The target is Immunity protein 8 from the Rhizobium/Agrobacterium group.

Target sequence: MRAEIKSYSMVGGELANYWPDDPTDFCVGMDVTVGVIGGEGGDIFSFEVCSPKWFHKNRVDKPTFARHVLFVNEYDEAAIKLAVQQLVNSVFGETWDEIATTLARYMFWEFEDYDVSSPSA

Starting minibinder sequence: SRLLTFEEVKERLRQNVKEAIENDLGYMNVILANREVMRQSGPLTKEQVEALKALPRKLRDEYKEAMKKKMEERRQ

Structure prediction before any mutation:
Amino acid sequence: MRAEIKSYSMVGGELANYWPDDPTDFCVGMDVTVGVIGGEGGDIFSFEVCSPKWFHKNRVDKPTFARHVLFVNEYDEAAIKLAVQQLVNSVFGETWDEIATTLARYMFWEFEDYDVSSPSA
Amino acid sequence: SRLLTFEEVKERLRQNVKEAIENDLGYMNVILANREVMRQSGPLTKEQVEALKALPRKLRDEYKEAMKKKMEERRQ
């Protein structure tokens, strides 16, 4: 089973309309819809795109784990899309949940942990 | 505290989208809030889990439209 990107979006808008005030000092939320090749729709995976300069100033005032962050030195829509495409192209699985669980190591999968709500133990 | 019923989980998921719109929060915040609600759920059938997944898919357009409108208002 293989995955493909269906669409990108940003906080309430289109990716093409976004430009940071300072392309070397920014952090923006990005969503990607990923689904099975040839299937309809997909699931949302959300992450942040941050410059290291911004992250240093705003997130690391103490020891901090970071998951679901794509670092870029300078905002570049094409480079960001290429990195996400390479990630999505790199995953395989027998089921969608296997693929989505692998992607969840890098991005917030919208349905992560829905299957375990009952075990609680 | 007590575990949530299926209907309570559904209502909480709807509320999480509304709160994200009201507080100008990115969709990541909806995802994390929904995960917390799911953690508080009582037992669910497979059919119920699929129904709960379908709910955010229906609300996506509402969220996107509302946030787009807010961003346009701020650029005036």

All structures and outcomes described here are computed predictions, not laboratory measurements.

What happens to binding with Ser41Thr, at a binder loop position that only grazes the target's Ser117? It likely stays put, and the starting design is retained. Threonine brushes the target's Ser118 and Pro119, so one marginal contact seems simply to give way to another.

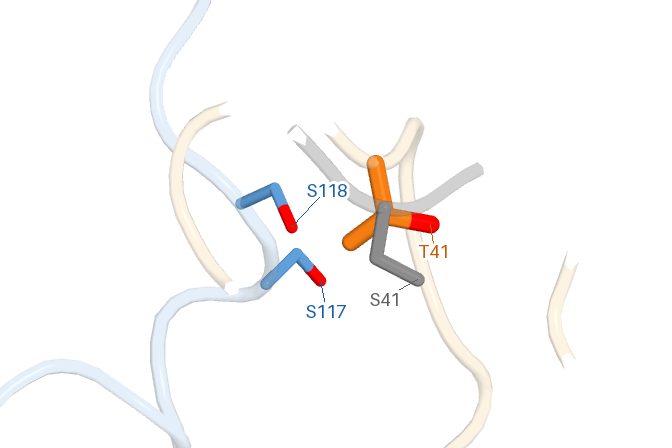
Ser41Thr near the target's Ser117 and Ser118, with the old side chain in gray, the new one in orange and target residues in blue. Here and below, any dashes link polar atoms that lie close in one sampled model; some don't hold up in repeat predictions, and the text doesn't count them.

How does Lys64Tyr change binding, given that this lysine in the binder's third helix hardly reaches the target's Ser9? It is predicted to boost binding, and this becomes the best design so far. The tyrosine has no steady partner in this model, but the binder's Tyr27 gains a backbone hydrogen bond to the target's Asp31 and packs against its Glu110, while binder Ile31 meets target Trp109. The benefit may therefore be indirect.

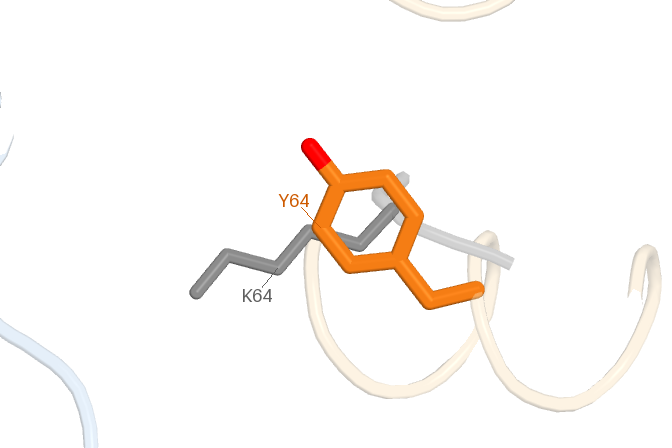
Lys64Tyr, with the old binder laid onto the new pose and no target residue close enough to draw.

Does Met71Glu, which replaces a third-helix methionine with no steady target contact, damage binding? It doesn't; predicted binding is stable. The glutamate rests against the target's Gly12 and Gly13, which offer no opposite charge, perhaps explaining why the contact adds nothing evident. Met71 stays.

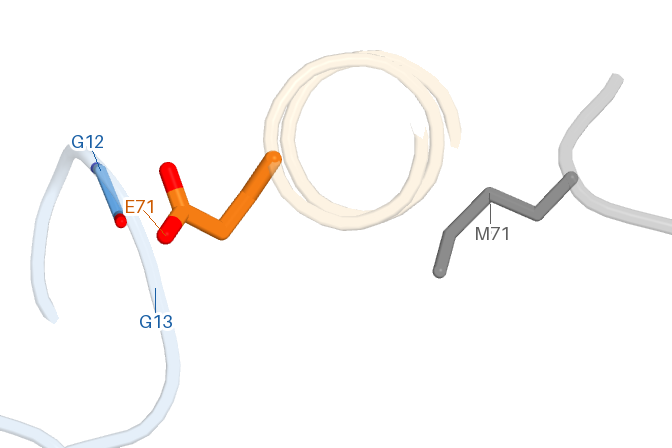
Met71Glu beside the target's Gly12 and Gly13, with the old binder laid onto the new pose.

What happens with Met28Asn, where the binder's second helix lays a methionine across the target's Ser46, Phe47 and Phe108? Binding likely goes down, so the replacement is dropped. Asparagine only skims Ser46, and binder Tyr27 loses its hydrogen bond to target Asp31, although binder Tyr64 gains one. A polar amide probably suits this partly aromatic patch poorly.

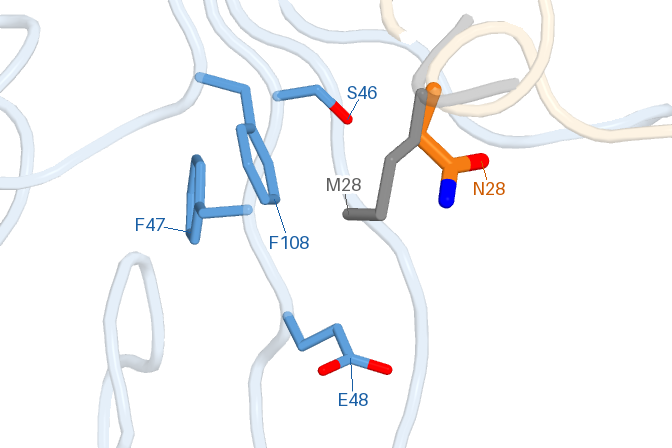
Met28Asn against the target's Ser46, Phe47, Glu48 and Phe108.

How does Met28Ala, which takes the same methionine off the same patch, change binding? In the prediction it leaves binding about as is, and Met28 is retained. Alanine makes only glancing contact with the target's Asp31 and Ser46. Since so small a residue is tolerated, the trouble with asparagine seems to be its polarity or its weaker preference for helices, more than lost bulk.

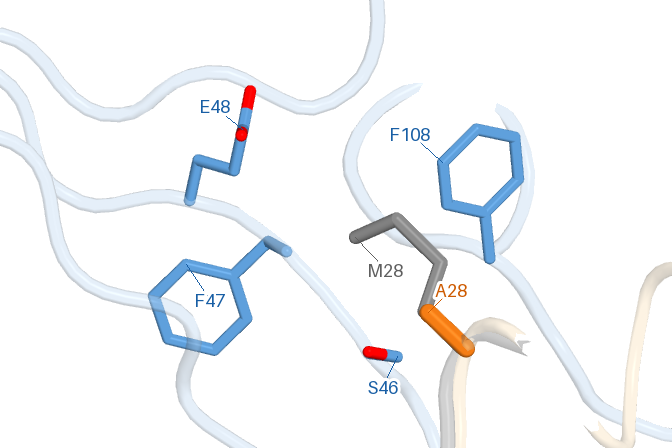
Met28Ala against the target's Ser46, Phe47, Glu48 and Phe108.

Is binding damaged by Arg35Asn, which removes a second-helix arginine that lies against the target's Glu112 and forms a salt bridge with it? It isn't; predicted binding improves, and Asn35 joins Tyr64 in the best design so far. Asparagine hydrogen-bonds to the backbone of the target's Glu110, Glu112 and Asp113. The binder's Met38 also reaches Asp113, and its Leu13 meets target Tyr114. A short amide that holds the backbone plausibly lets this target loop settle closer than a long, flexible arginine does.

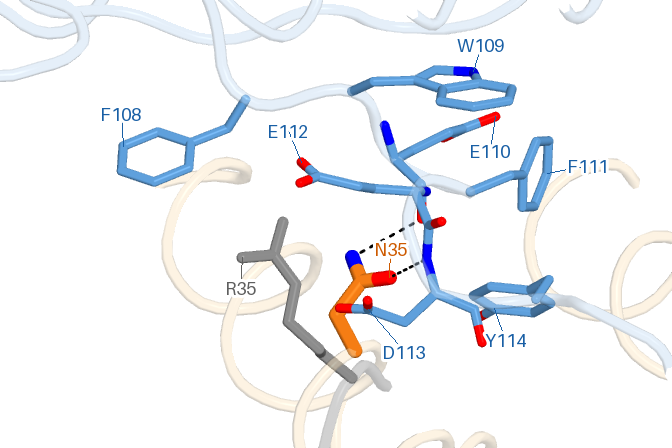
Arg35Asn along the target loop from Phe108 to Tyr114.

What happens with Asn29Pro, at a second-helix position that has no lasting contact with the target? Binding likely goes down, and Asn29 stays. Proline makes no contact either, and binder Leu13 parts from target Tyr114. Proline lacks the backbone hydrogen that a helix uses for bonding, so it may distort the helix carrying the binder's Met28 and Ile31.

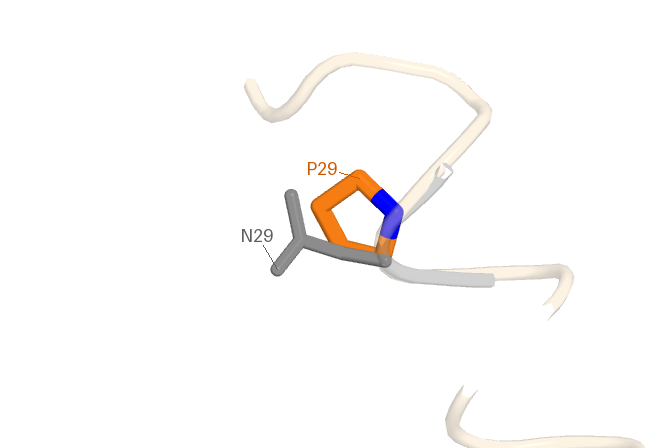
Asn29Pro, with no target residue close enough to draw.

How does Ile31Met change binding, where the binder's isoleucine sits against the target's Phe108 and Glu110? It is expected to erode binding and is set aside. Methionine keeps both partners and adds target Ile44, but binder Met28 loses the target's Phe47 and Glu48. A hydrogen bond from binder Tyr64 to target Asp31, present in the best design so far, also disappears. The longer side chain may unsettle its neighbors.

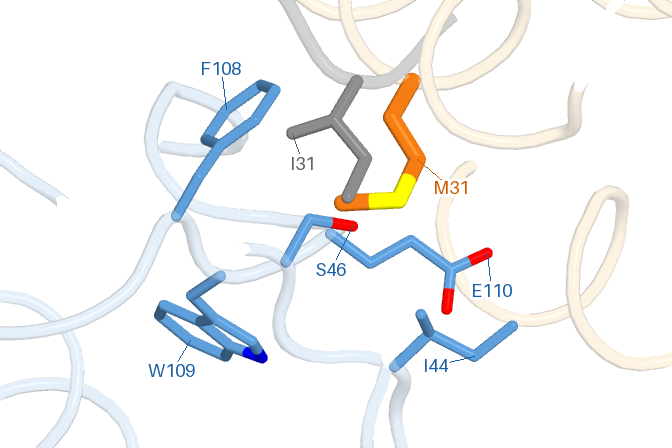
Ile31Met among the target's Ile44, Ser46, Phe108, Trp109 and Glu110.

Does Arg57Leu harm binding, given that this third-helix arginine forms a salt bridge with the target's Asp43 and leans on its Phe111? It does; modelled binding suffers, so Arg57 stays. Leucine still touches Phe111 but cannot pair with the aspartate, which suggests that hydrophobic contact alone is not enough here.

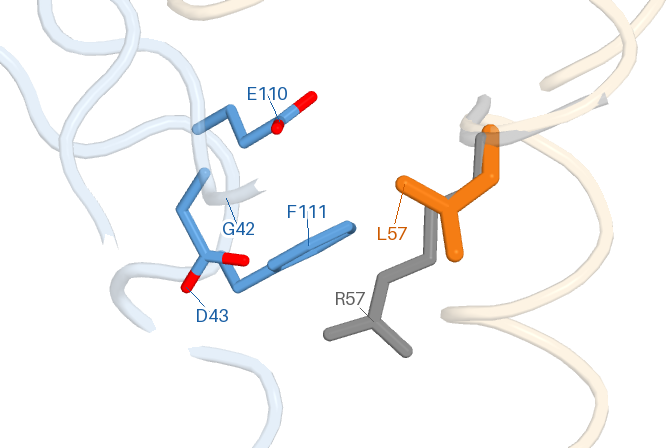
Arg57Leu near the target's Gly42, Asp43, Glu110 and Phe111.

What happens with Gly42Gln, in a binder loop where the glycine has no steady target partner? Binding likely stays put, and the glycine is kept. Glutamine finds no partner either, so the position appears to accept a larger residue without profiting from it.

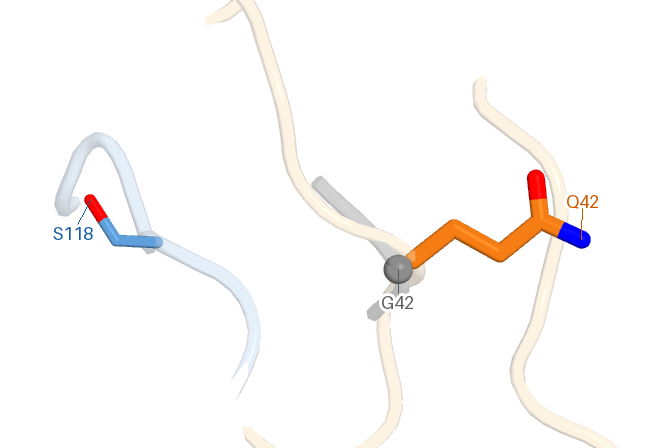
The binder's Gly42Gln near the target's Ser118.

How does Arg60Tyr change binding, when this binder arginine hydrogen-bonds to the backbone of the target's Gly42, lies on its Ile44 and pairs with its Glu110? It erodes predicted binding and is not carried forward. Tyrosine holds no steady contact. The binder's Arg57 takes over all three partners but gives up target Asp43 and Phe111, and binder Pro56 also leaves Phe111. Apparently one arginine cannot cover both acidic sites.

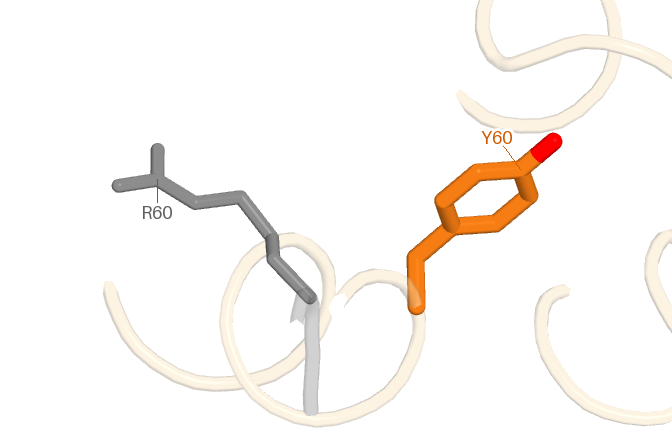
Arg60Tyr, with the old binder laid onto the new pose and no target residue close enough to draw.

Does Lys53Gly, which removes a third-helix side chain resting on the target's Phe111 and Tyr114, damage binding? It does; binding is predicted to suffer, and Lys53 stays. Glycine touches neither ring, and the binder's Leu13 and Val49 lose Tyr114 too. Both the missing side chain and glycine's tendency to loosen helices could contribute.

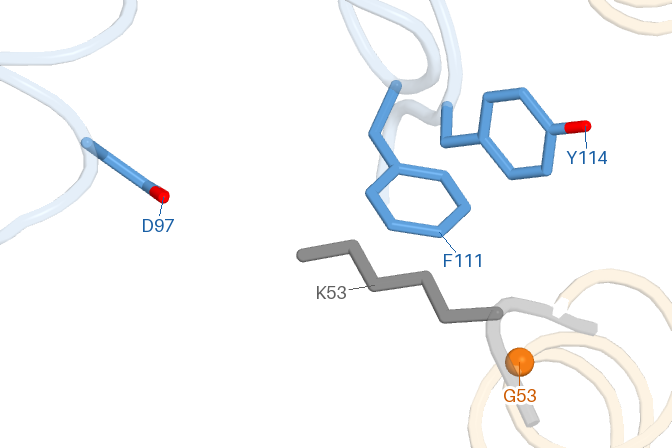
Lys53Gly with the target's Asp97, Phe111 and Tyr114.

What happens with Lys53Thr, replacing the same lysine against those two rings? Binding likely holds about level, leaving the best design so far unchanged. Threonine keeps contact with target Phe111, though it does not reach Tyr114, and the binder's Leu13 and Leu52 lose that ring as well. Taken with glycine, this suggests that a side chain reaching Phe111 matters more here than a positive charge.

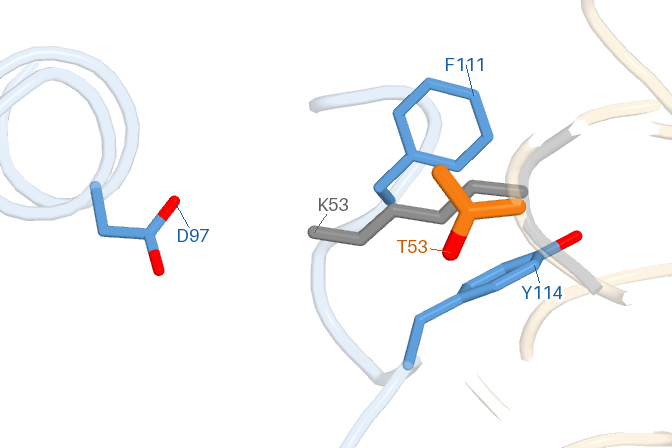
Lys53Thr with the target's Asp97, Phe111 and Tyr114.

How does Arg57Val, replacing the binder arginine that engages target Asp43 and Phe111, change binding? It is computed to weaken binding, so the arginine remains. Valine holds neither partner. Both leucine and valine lack the salt bridge and both fare worse, which points to the charge pair as the likely need.

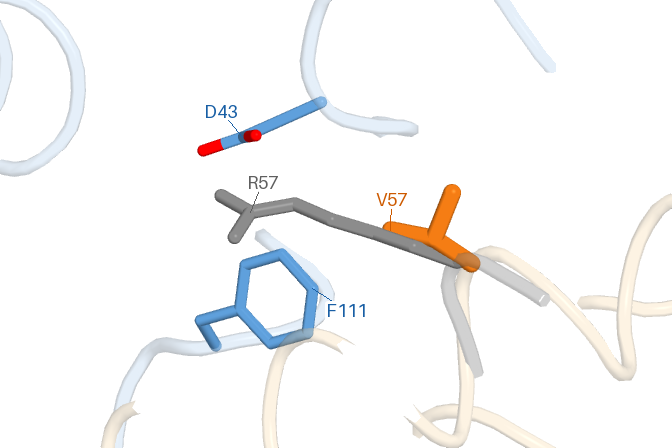
Arg57Val facing the target's Asp43 and Phe111.

Is binding harmed by Asn35Gln, where the binder's asparagine bonds to the backbone of target Glu110, Glu112 and Asp113? It is; predicted binding suffers, and Asn35 is kept. Glutamine merely brushes the target's Trp109 and Glu112, while the binder's Met38 and Arg39 come away from Asp113. The amide is the same, but one extra carbon probably puts it out of register with the loop.

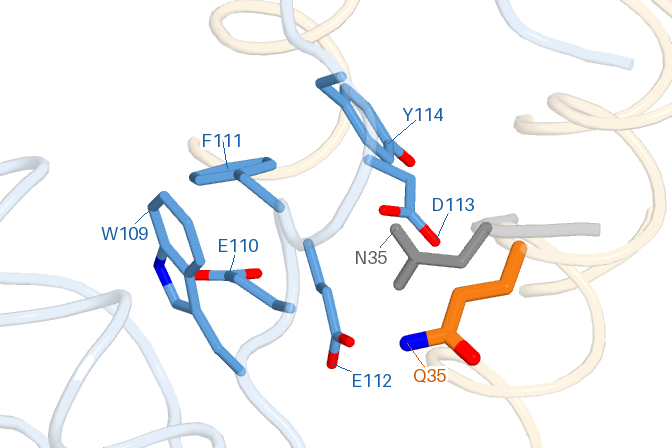
Asn35Gln along the target loop from Trp109 to Tyr114.

What happens with Met38Gln, where a second-helix methionine lies against the target's Asp113 and Tyr114? Binding likely drops, so Met38 stays. Glutamine touches both residues, but binder Asn35 loses its hydrogen bond to Asp113 and binder Leu13 leaves Tyr114. A polar group of similar size may be a poorer neighbor for the aromatic ring.

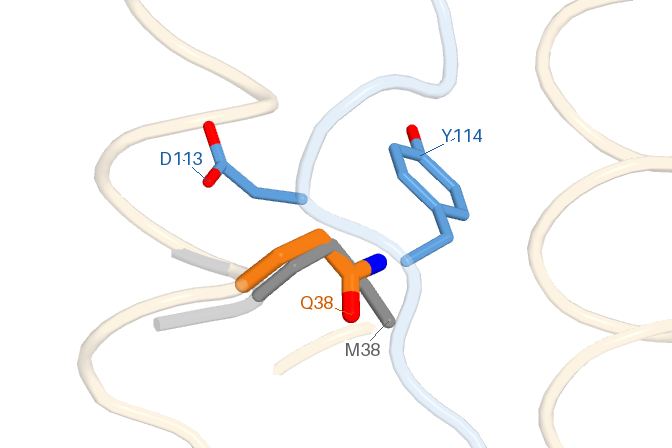
Met38Gln beside the target's Asp113 and Tyr114.

How does Pro56Val change binding, where a proline in the binder's third helix contacts the target's Phe111? It is predicted to boost binding, and Val56 enters the best design so far. Valine reaches both Phe111 and target Tyr114. Meanwhile binder Asn35 trades its contacts with target Asp113 for packing against Glu112, and binder Leu13 leaves Tyr114. Broader coverage of the rings, perhaps with a more regular helix, seems to outweigh those losses.

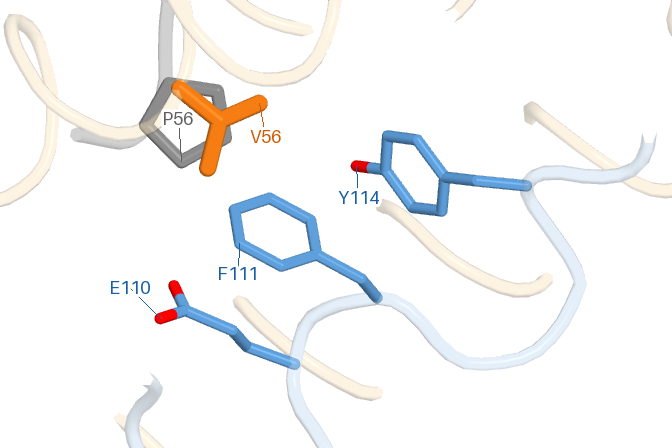
Pro56Val with the target's Glu110, Phe111 and Tyr114.

Does Arg14Lys, at a first-helix position with no steady target contact, damage binding? It doesn't; modelled binding is stable, and Arg14 is retained. Lysine preserves the charge and likewise stays off the target, which probably explains the lack of effect.

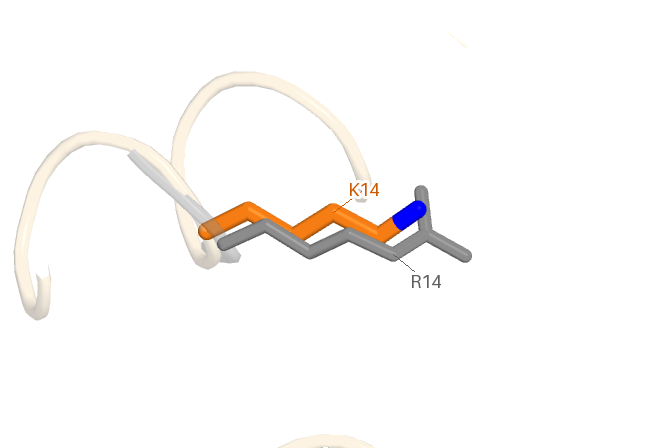
Arg14Lys, with no target residue close enough to draw.

The best design overall carries Arg35Asn, Pro56Val and Lys64Tyr. It is predicted to bind far better than the starting design, and its interface is modelled with confidence.

Final sequence: SRLLTFEEVKERLRQNVKEAIENDLGYMNVILANNEVMRQSGPLTKEQVEALKALVRKLRDEYYEAMKKKMEERRQ

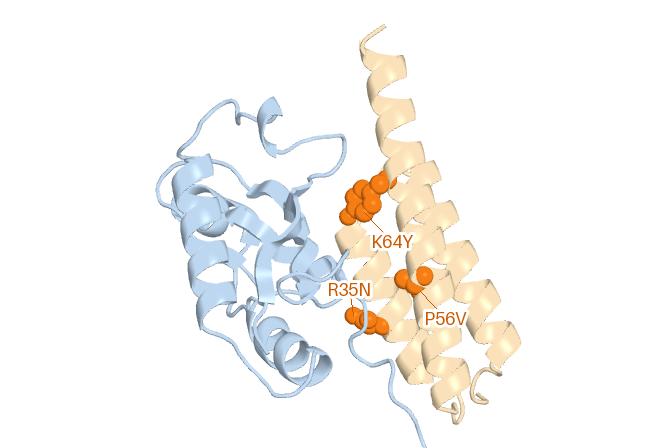
The whole final complex, with the target in pale blue, the binder in pale orange and the side chains from Arg35Asn, Pro56Val and Lys64Tyr as orange spheres.

The predictions favor a binder whose second and third helices fit closely around the target loop from Phe108 to Tyr114. At binder position 35 they prefer asparagine, which bonds to the loop's backbone, over the longer arginine or glutamine. Around the target's Phe111 and Tyr114 they favor nonpolar contact from the binder: methionine at 38, valine at 56 and a side chain at 53, where lysine or threonine serves. Arginines at binder positions 57 and 60 pair with the target's Asp43 and Glu110, respectively.

Near the target's Phe108, the models prefer isoleucine to methionine at binder position 31 and accept methionine or alanine at 28. They also favor tyrosine at 64, which in the final model bonds to target Asp31 and rests on target Ile44. The replacements tried at binder positions 14, 41, 42 and 71 make little predicted difference. The choices to avoid, by these predictions, are polar amides at 28 or 38, the loss of either paired arginine, proline at 29 or 56, and glycine at 53.